# Tuning a minibinder against a copper outer membrane regulator

The starting design is a 68-residue helical minibinder, modelled against a copper outer membrane regulator from Alphaproteobacteria. The target sequence may represent a single domain of that protein.

Target: MARPREFDIDQAIDGAMEIFWRQGFKATNMPYLLMAMGLTRGSFYKAFEDKESVYFKTLEHYDEKVVTTTVAMLEGCTAAKASDCLMPLFSQSPKSGYGCFICNAMVEVAPENPKVAEKTQDMAQRLKTAIKTVLDKRNVGSSSAQRADLADVILHLYFGFQAMGKSGWPHEDWSERLKRLLEETAPA

Starting design: MTDAEKRQVYSNLAIMLEFYAGFTPAEVRYLLEEEPIDELIALLQRKFGATIPETADQVRQAVERFRQ

The predicted pose of the binder on its target:
């Protein structure tokens, strides 16, 4: 192949996403961004306008890959209990110290960038809708309105869990917490 | 499945392993490229059980197609 292929561009955006996720938008200067993307300055400006436009591309990339996969996992879950379907959201990973990319963007960049604010809200709404689908399919609570409220609470708990993970918060057993929140610890 | 669908499954597996099963990028690469496929399927069942949307056959097809 004599010309750049589509997966080379995806690999460059993956690198940008990793460094923005690890250290944030403001702390990532152009030399570090170029290194993370594997690009020269010339190649960068041939493909992208500036650092901010690349940051937005990383949010789109995260949405397409991570949010979409997460939604599919939640909506495709066949477990009888909603808590079992939601548990992966509260799992520790090697990236737990980075926090949630969505929440990180909401805190750092969205206050000064309306496009980032809108995009992160859209991504959060996709997750909330998928969580509500988990609750709806299992008839959790007593109404659709209650399930919408619960889905919103669970989304906020997820963001909080991820944010606290950035500080090295001790691992805790979320299985029982979710069961109690969803009232799945039934009497006989 | 089409090649596009297989590629999507392969990408989903990589995301699930790294983000929700706690594997490093190097470990994910090993699992997808080197691990015997039956062992990979067993691992996915243990880690995700009923939360994985892909069937064992879909996993096999995607990994066989895009494993190197």
């Amino acid at each position: 192949m004599a010309r750049p292929r589509e997966f080379d561009i995806d690999q460059a955006i993956d690198g940008a996403m990793e460094i923005f996720w690890r250290q944030g938008f403001k702390a990532t200067n152009m030399p570090y961004l170029l290194m993370a993307m594997g690009l020269t300055r010339g190649s960068f400006y041939k493909a992208f306008e500036d650092k901010e436009s690349v940051y937005f591309k990383t949010l789109e990339h995260y949405d397409e890959k991570v949010v979409t996969t997460t939604v599919a996992m939640l909506e495709g879950c066949t477990a009888a209990k909603a808590s079992d379907c939601l548990m992966p959201l509260f799992s520790q990973s090697p990236k737990s110290g980075y926090g949630c990319f969505i929440c990180n963007a909401m805190v750092e960049v969205a206050p000064e960038n309306p496009k980032v604010a809108e995009k992160t809200q859209d991504m959060a709404q996709r997750l909330k809708t998928a969580i509500k689908t988990v609750l709806d399919k299992r008839n959790v609570g007593s109404s659709s309105a209650q399930r919408a409220d619960l889905a919103d609470v669970i989304l906020h708990l997820y963001f909080g869990f991820q944010a606290m993970g950035k500080s090295g918060w001790p691992h805790e057993d979320w299985s029982e917490r979710l069961k109690r929140l969803l009232e799945e610890t039934a009497p006989a | 499945m089409t090649d596009a669908e297989k590629r999507q499954v392969y990408s989903n597996l990589a995301i699930m392993l790294e983000f929700y099963a706690g594997f490093t990028p190097a470990e994910v690469r090993y699992l997808l490229e080197e691990e015997p496929i039956d062992e990979l399927i067993a691992l996915l069942q243990r880690k995700f059980g009923a939360t994985i949307p892909e069937t064992a056959d879909q996993v096999r097809q995607a990994v066989e197609r895009f494993r190197q």

The binder's first helix supplies much of the interface. Its Asn12 and Tyr20 hydrogen-bond to target Thr69 and Thr70, respectively, and its Glu18 forms a salt bridge with target Lys95. Binder Ile15 and Phe19 flank target Val66, while binder Met16, Tyr20, Phe48 and Pro53 gather around target Met73. In the loop after the binder's third helix, Ala50 makes a backbone hydrogen bond to target Thr78.

All structures and binding outcomes here are computational predictions, not measurements. Each trial mutates the best design so far, called the incumbent, and is compared with it.

## Trial 1: I15Q

I15Q, in the binder's first helix, gives a predicted loss. Ile15 rests against target Val66 and Thr69, whereas the glutamine variant cannot be placed reliably on the target. A longer, more flexible side chain with an amide tip may fit this small patch poorly.

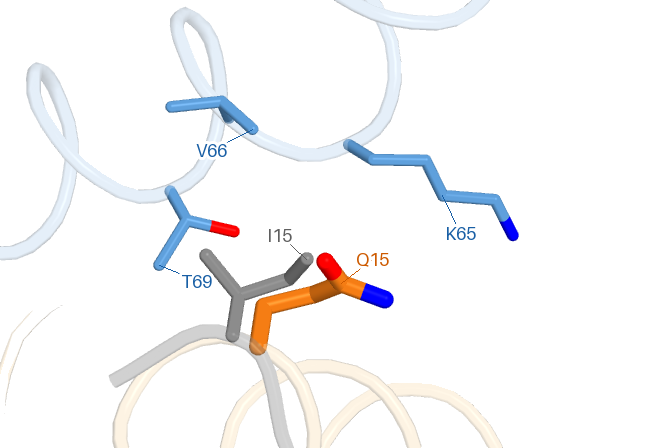
I15Q near target Lys65, Val66 and Thr69, with the old side chain in gray, the new one in orange and target residues in blue. In every panel, a dashed line is a polar contact in that particular model; the description keeps to bonds found in a majority of the models.

## Trial 2: F48Y

A predicted loss follows F48Y in the third helix. Binder Phe48 lies against target Met73, and tyrosine adds only a hydroxyl to its ring. That polar group may be hard to accommodate beside methionine, though the variant's binding geometry is too uncertain to tell.

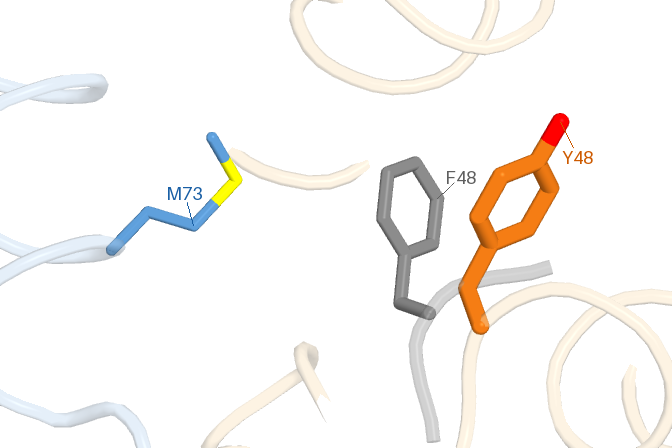
F48Y beside target Met73.

## Trial 3: T24I

T24I, in the loop after the first helix, produces a predicted loss. Binder Thr24 only grazes target Pro94, and the variant has no dependable modelled position, so contacts explain little. Threonine just before a helix often caps it with a hydrogen bond, a possible role that isoleucine cannot fill.

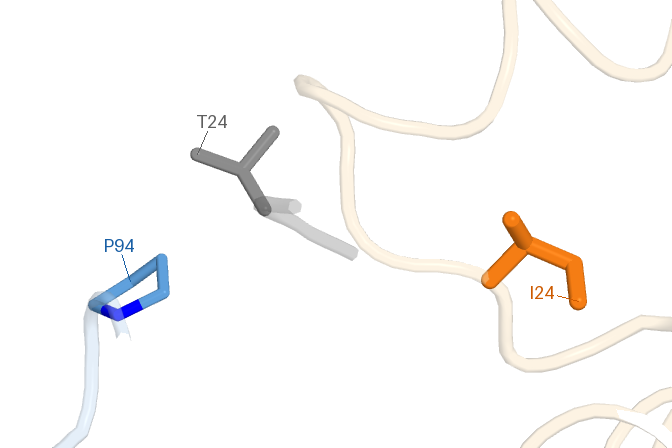
T24I near target Pro94, with the variant laid onto the incumbent's pose.

## Trial 4: G22Y

In the same loop, G22Y comes out as a predicted loss. Binder Gly22 skims target Gln92, Ser93 and Pro94, while the variant's placement is unresolved. Tyrosine may crowd this stretch or resist a backbone turn that glycine adopts easily.

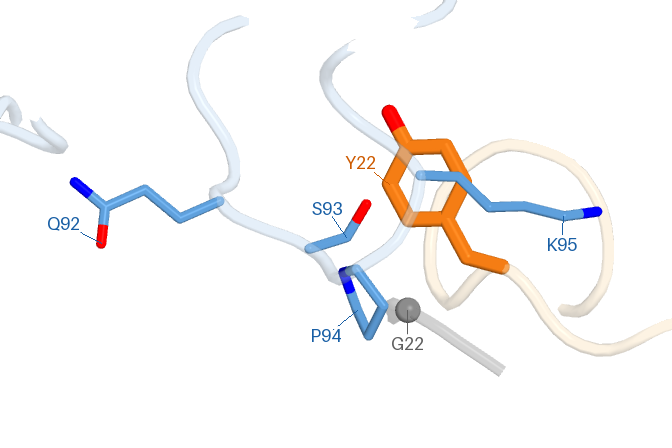
G22Y alongside target Gln92, Ser93, Pro94 and Lys95.

## Trial 5: F23R

The loop mutation F23R leads to a predicted loss. Binder Phe23 has only marginal contact with target Pro94, and no trustworthy arrangement emerges with arginine. The ring may help support the binder's own fold, a job poorly suited to a charged side chain.

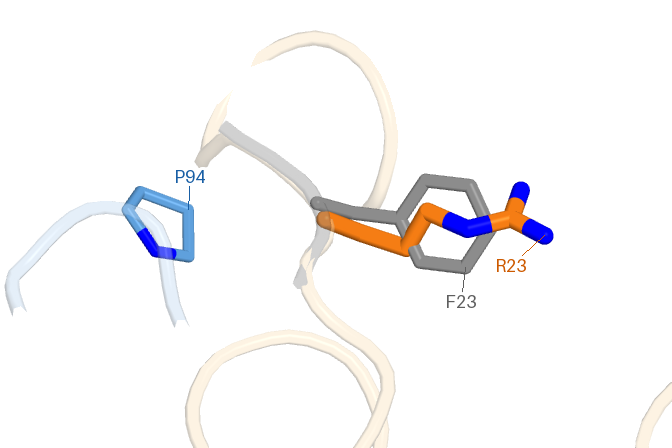
F23R near target Pro94.

## Trial 6: Y20R

For Y20R, in the first helix, the result is a predicted loss, and the starting design remains the incumbent. Binder Tyr20 hydrogen-bonds to target Thr70 and nestles among Met73, Pro88 and Leu89. Arginine's contacts cannot be assigned with confidence, but its charge probably suits these nonpolar neighbours less well than an aromatic ring does.

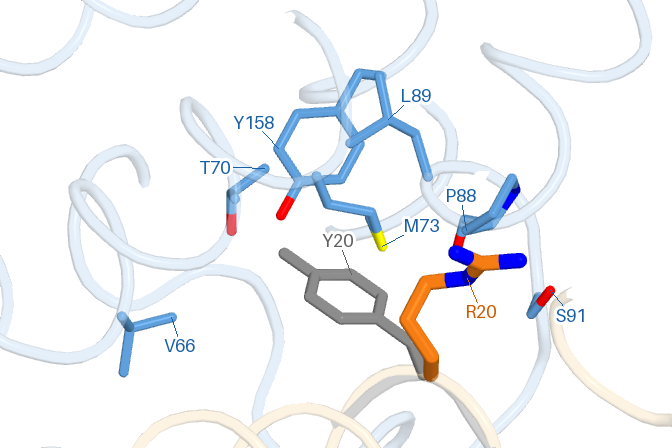
Y20R laid onto the incumbent's pose, among target residues including Thr70, Met73, Pro88 and Leu89.

## Trial 7: A50L

A50L, in the loop after the third helix, leaves predicted binding about the same and is not kept. Leucine preserves the backbone-to-backbone bond with target Thr78 and the contact with Ala79, but gives up alanine's other hydrogen bonding and packing with Thr78. Binder Thr51 newly meets target Pro88, which may offset this.

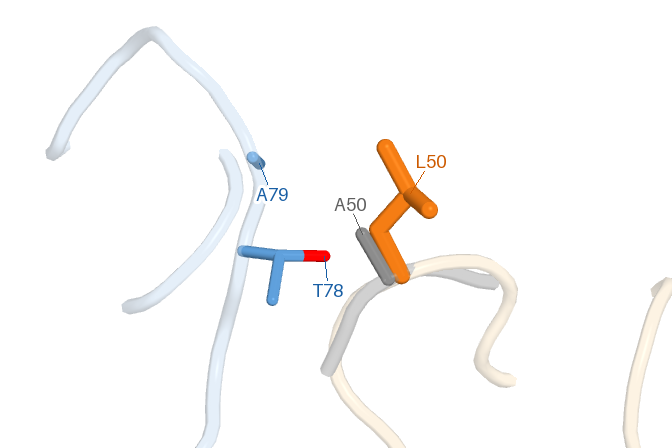
A50L beside target Thr78 and Ala79.

## Trial 8: P25K

P25K, at the start of the second helix, brings a predicted gain and becomes the incumbent. Binder Pro25 has no consistent contact with the target, whereas lysine reaches target Asp14 to form a salt bridge. This pairing of opposite charges is the likely benefit. Elsewhere, binder Thr51 picks up target Pro88, and binder Tyr20 loses touch with target Leu89.

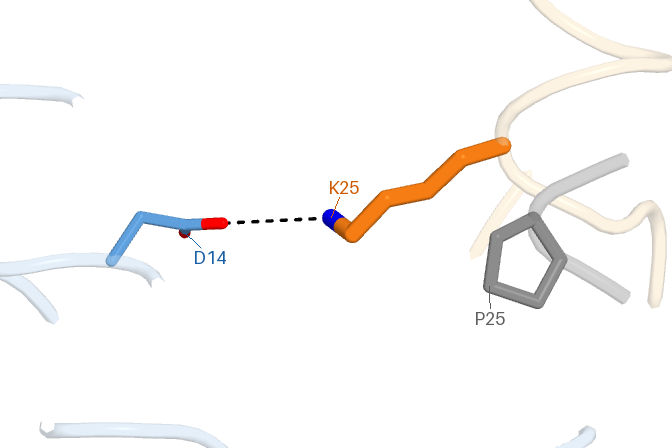
P25K with target Asp14.

## Trial 9: I15T

I15T, in the first helix, yields a predicted gain and is carried forward with P25K. In the incumbent, Ile15 touches target Lys65, Val66 and Thr69, and threonine retains Val66 and Thr69. Unlike glutamine, threonine shares isoleucine's branching next to the backbone. Compact shape may therefore matter more here than hydrophobicity, although the contacts alone do not explain the gain.

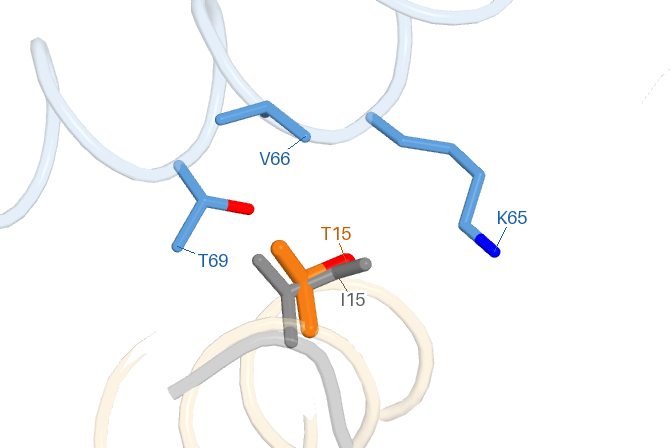
I15T against target Lys65, Val66 and Thr69.

## Trial 10: A50M

The loop mutation A50M registers a predicted loss, so alanine stays. Methionine keeps the backbone bond to target Thr78 and the contact with Ala79, and even adds packing against Thr78. The contacts do not account for this result. Since leucine is tolerated in the starting design, methionine's flexibility may be more costly than its size.

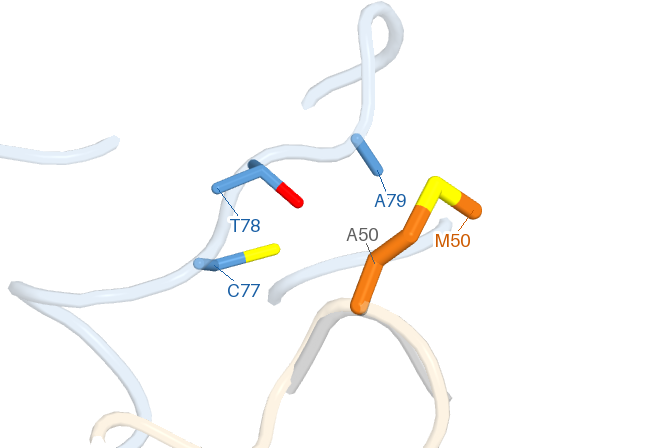
A50M near target Cys77, Thr78 and Ala79.

## Trial 11: E18D

With E18D in the first helix, predicted binding is essentially unchanged, and the incumbent stands. By this stage, binder Glu18 only brushes target Lys65 and Lys95, and the shorter aspartate makes no lasting contact. Keeping the charge while giving up so little probably costs almost nothing.

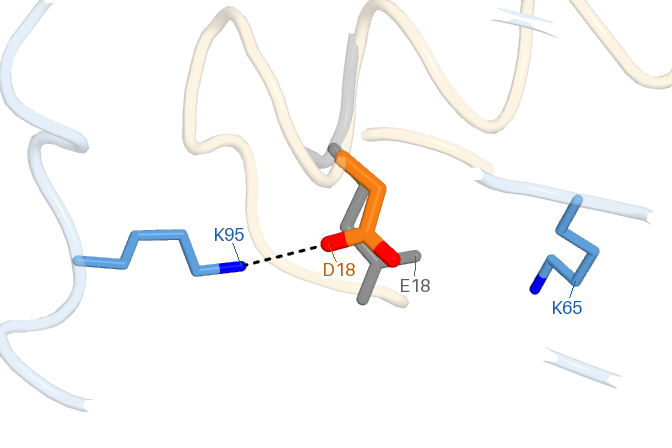
E18D near target Lys65 and Lys95.

## Trial 12: T51A

T51A, in the loop after the third helix, incurs a predicted loss and is dropped. Alanine touches target Pro88 as threonine does, but its neighbours shift. Binder Ala50 loses its backbone bond to target Thr78, binder Phe48 leaves target Met73, and binder Pro53 trades target Ala72 for Gly76. This suggests that threonine helps hold the whole segment in position.

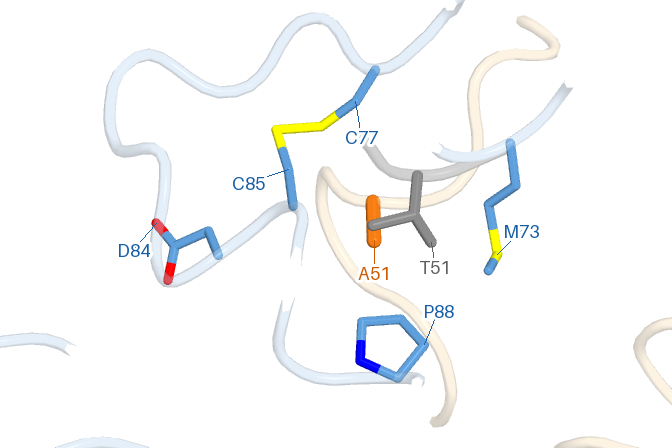
T51A among target Met73, Cys77, Asp84, Cys85 and Pro88.

## Trial 13: I52L

A predicted gain accompanies I52L in the same loop, and the mutation joins the incumbent. Binder Ile52 lightly touches target Gly76, while leucine has no persistent partner on the target. Binder Met16, however, now reaches target Thr69. The effect may be indirect, with leucine's different branching adjusting how the binder packs and sits.

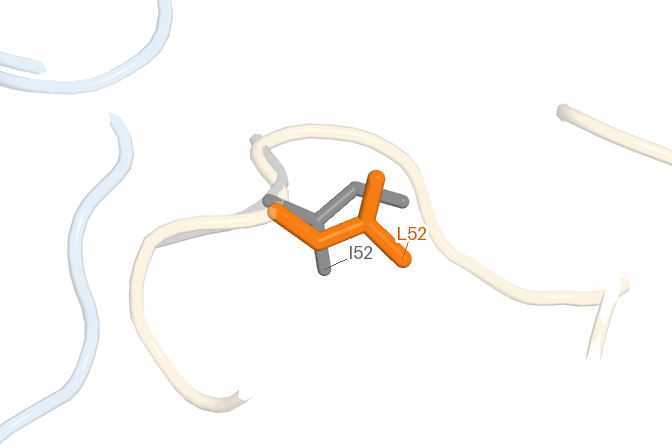
I52L, with no target residue close enough to be drawn.

## Trial 14: F19W

F19W, in the first helix, results in a predicted loss, so phenylalanine remains. Binder Phe19 sits against target Met17, Trp21, Val66 and Lys95. Tryptophan keeps the nonpolar partners but loses Lys95 and adds none, suggesting that its larger ring fits the site less well.

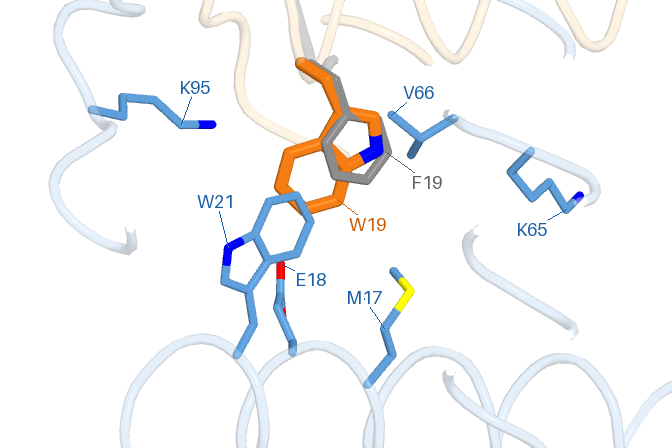
F19W among target residues including Met17, Trp21, Val66 and Lys95.

## Trial 15: E54Y

The loop mutation E54Y delivers a predicted gain and is kept. Binder Glu54 makes no sustained contact, while tyrosine just reaches target Ala72, and binder Pro53 gains packing against target Gly76. Exchanging a charge for a ring may help the loop settle against the target helix, though such light contact leaves the cause uncertain.

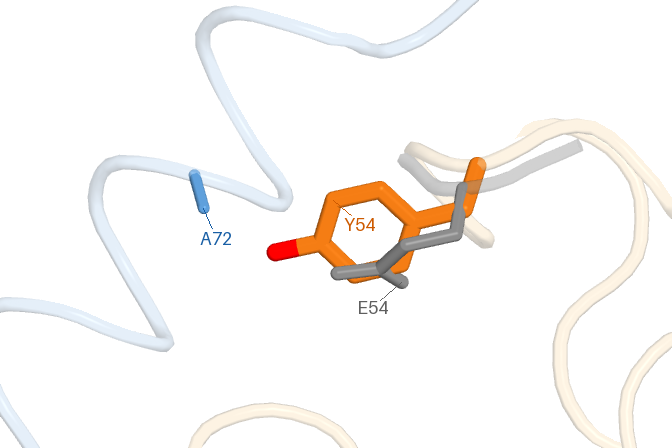
E54Y near target Ala72.

## The resulting design

The best design overall carries I15T/P25K/I52L/E54Y. It shows a large predicted gain over the start, and its interface is modelled with confidence.

Final design: MTDAEKRQVYSNLATMLEFYAGFTKAEVRYLLEEEPIDELIALLQRKFGATLPYTADQVRQAVERFRQ

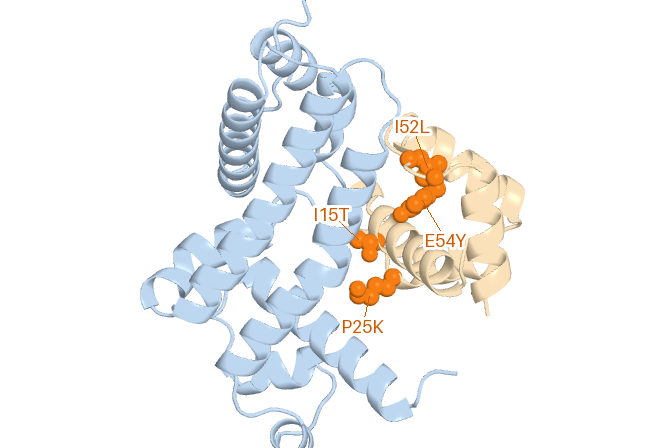
The final complex, with the target in pale blue, the binder in pale orange and the side chains that differ from the start as orange spheres.

## What this target wants from a binder

The predictions favor nonpolar packing around target Met73, supplied by binder Met16, Tyr20, Phe48 and Pro53, with hydrogen bonds from binder Asn12 and Tyr20 to target Thr69 and Thr70. Beside target Val66, they prefer a compact, branched threonine at binder position 15 and phenylalanine at 19, which also meets target Trp21.

Among charged residues, they favor lysine at binder position 25, facing target Asp14. Binder Glu18 pairs with target Lys95 in the final model but also lies near the like-charged Asp14, and aspartate does about as well when tried there.

In the binder's loop, the preferred arrangement has Ala50 bonded through its backbone to target Thr78 and Thr51 against target Pro88. Leucine at 52 and tyrosine at 54 are favored despite little direct contact.

The predictions discourage glutamine at binder position 15, tryptophan at 19, arginine at 20, tyrosine at 48, methionine at 50 and alanine at 51. They also favor keeping binder Gly22, Phe23 and Thr24 over the replacements tried, even though these residues scarcely meet the target.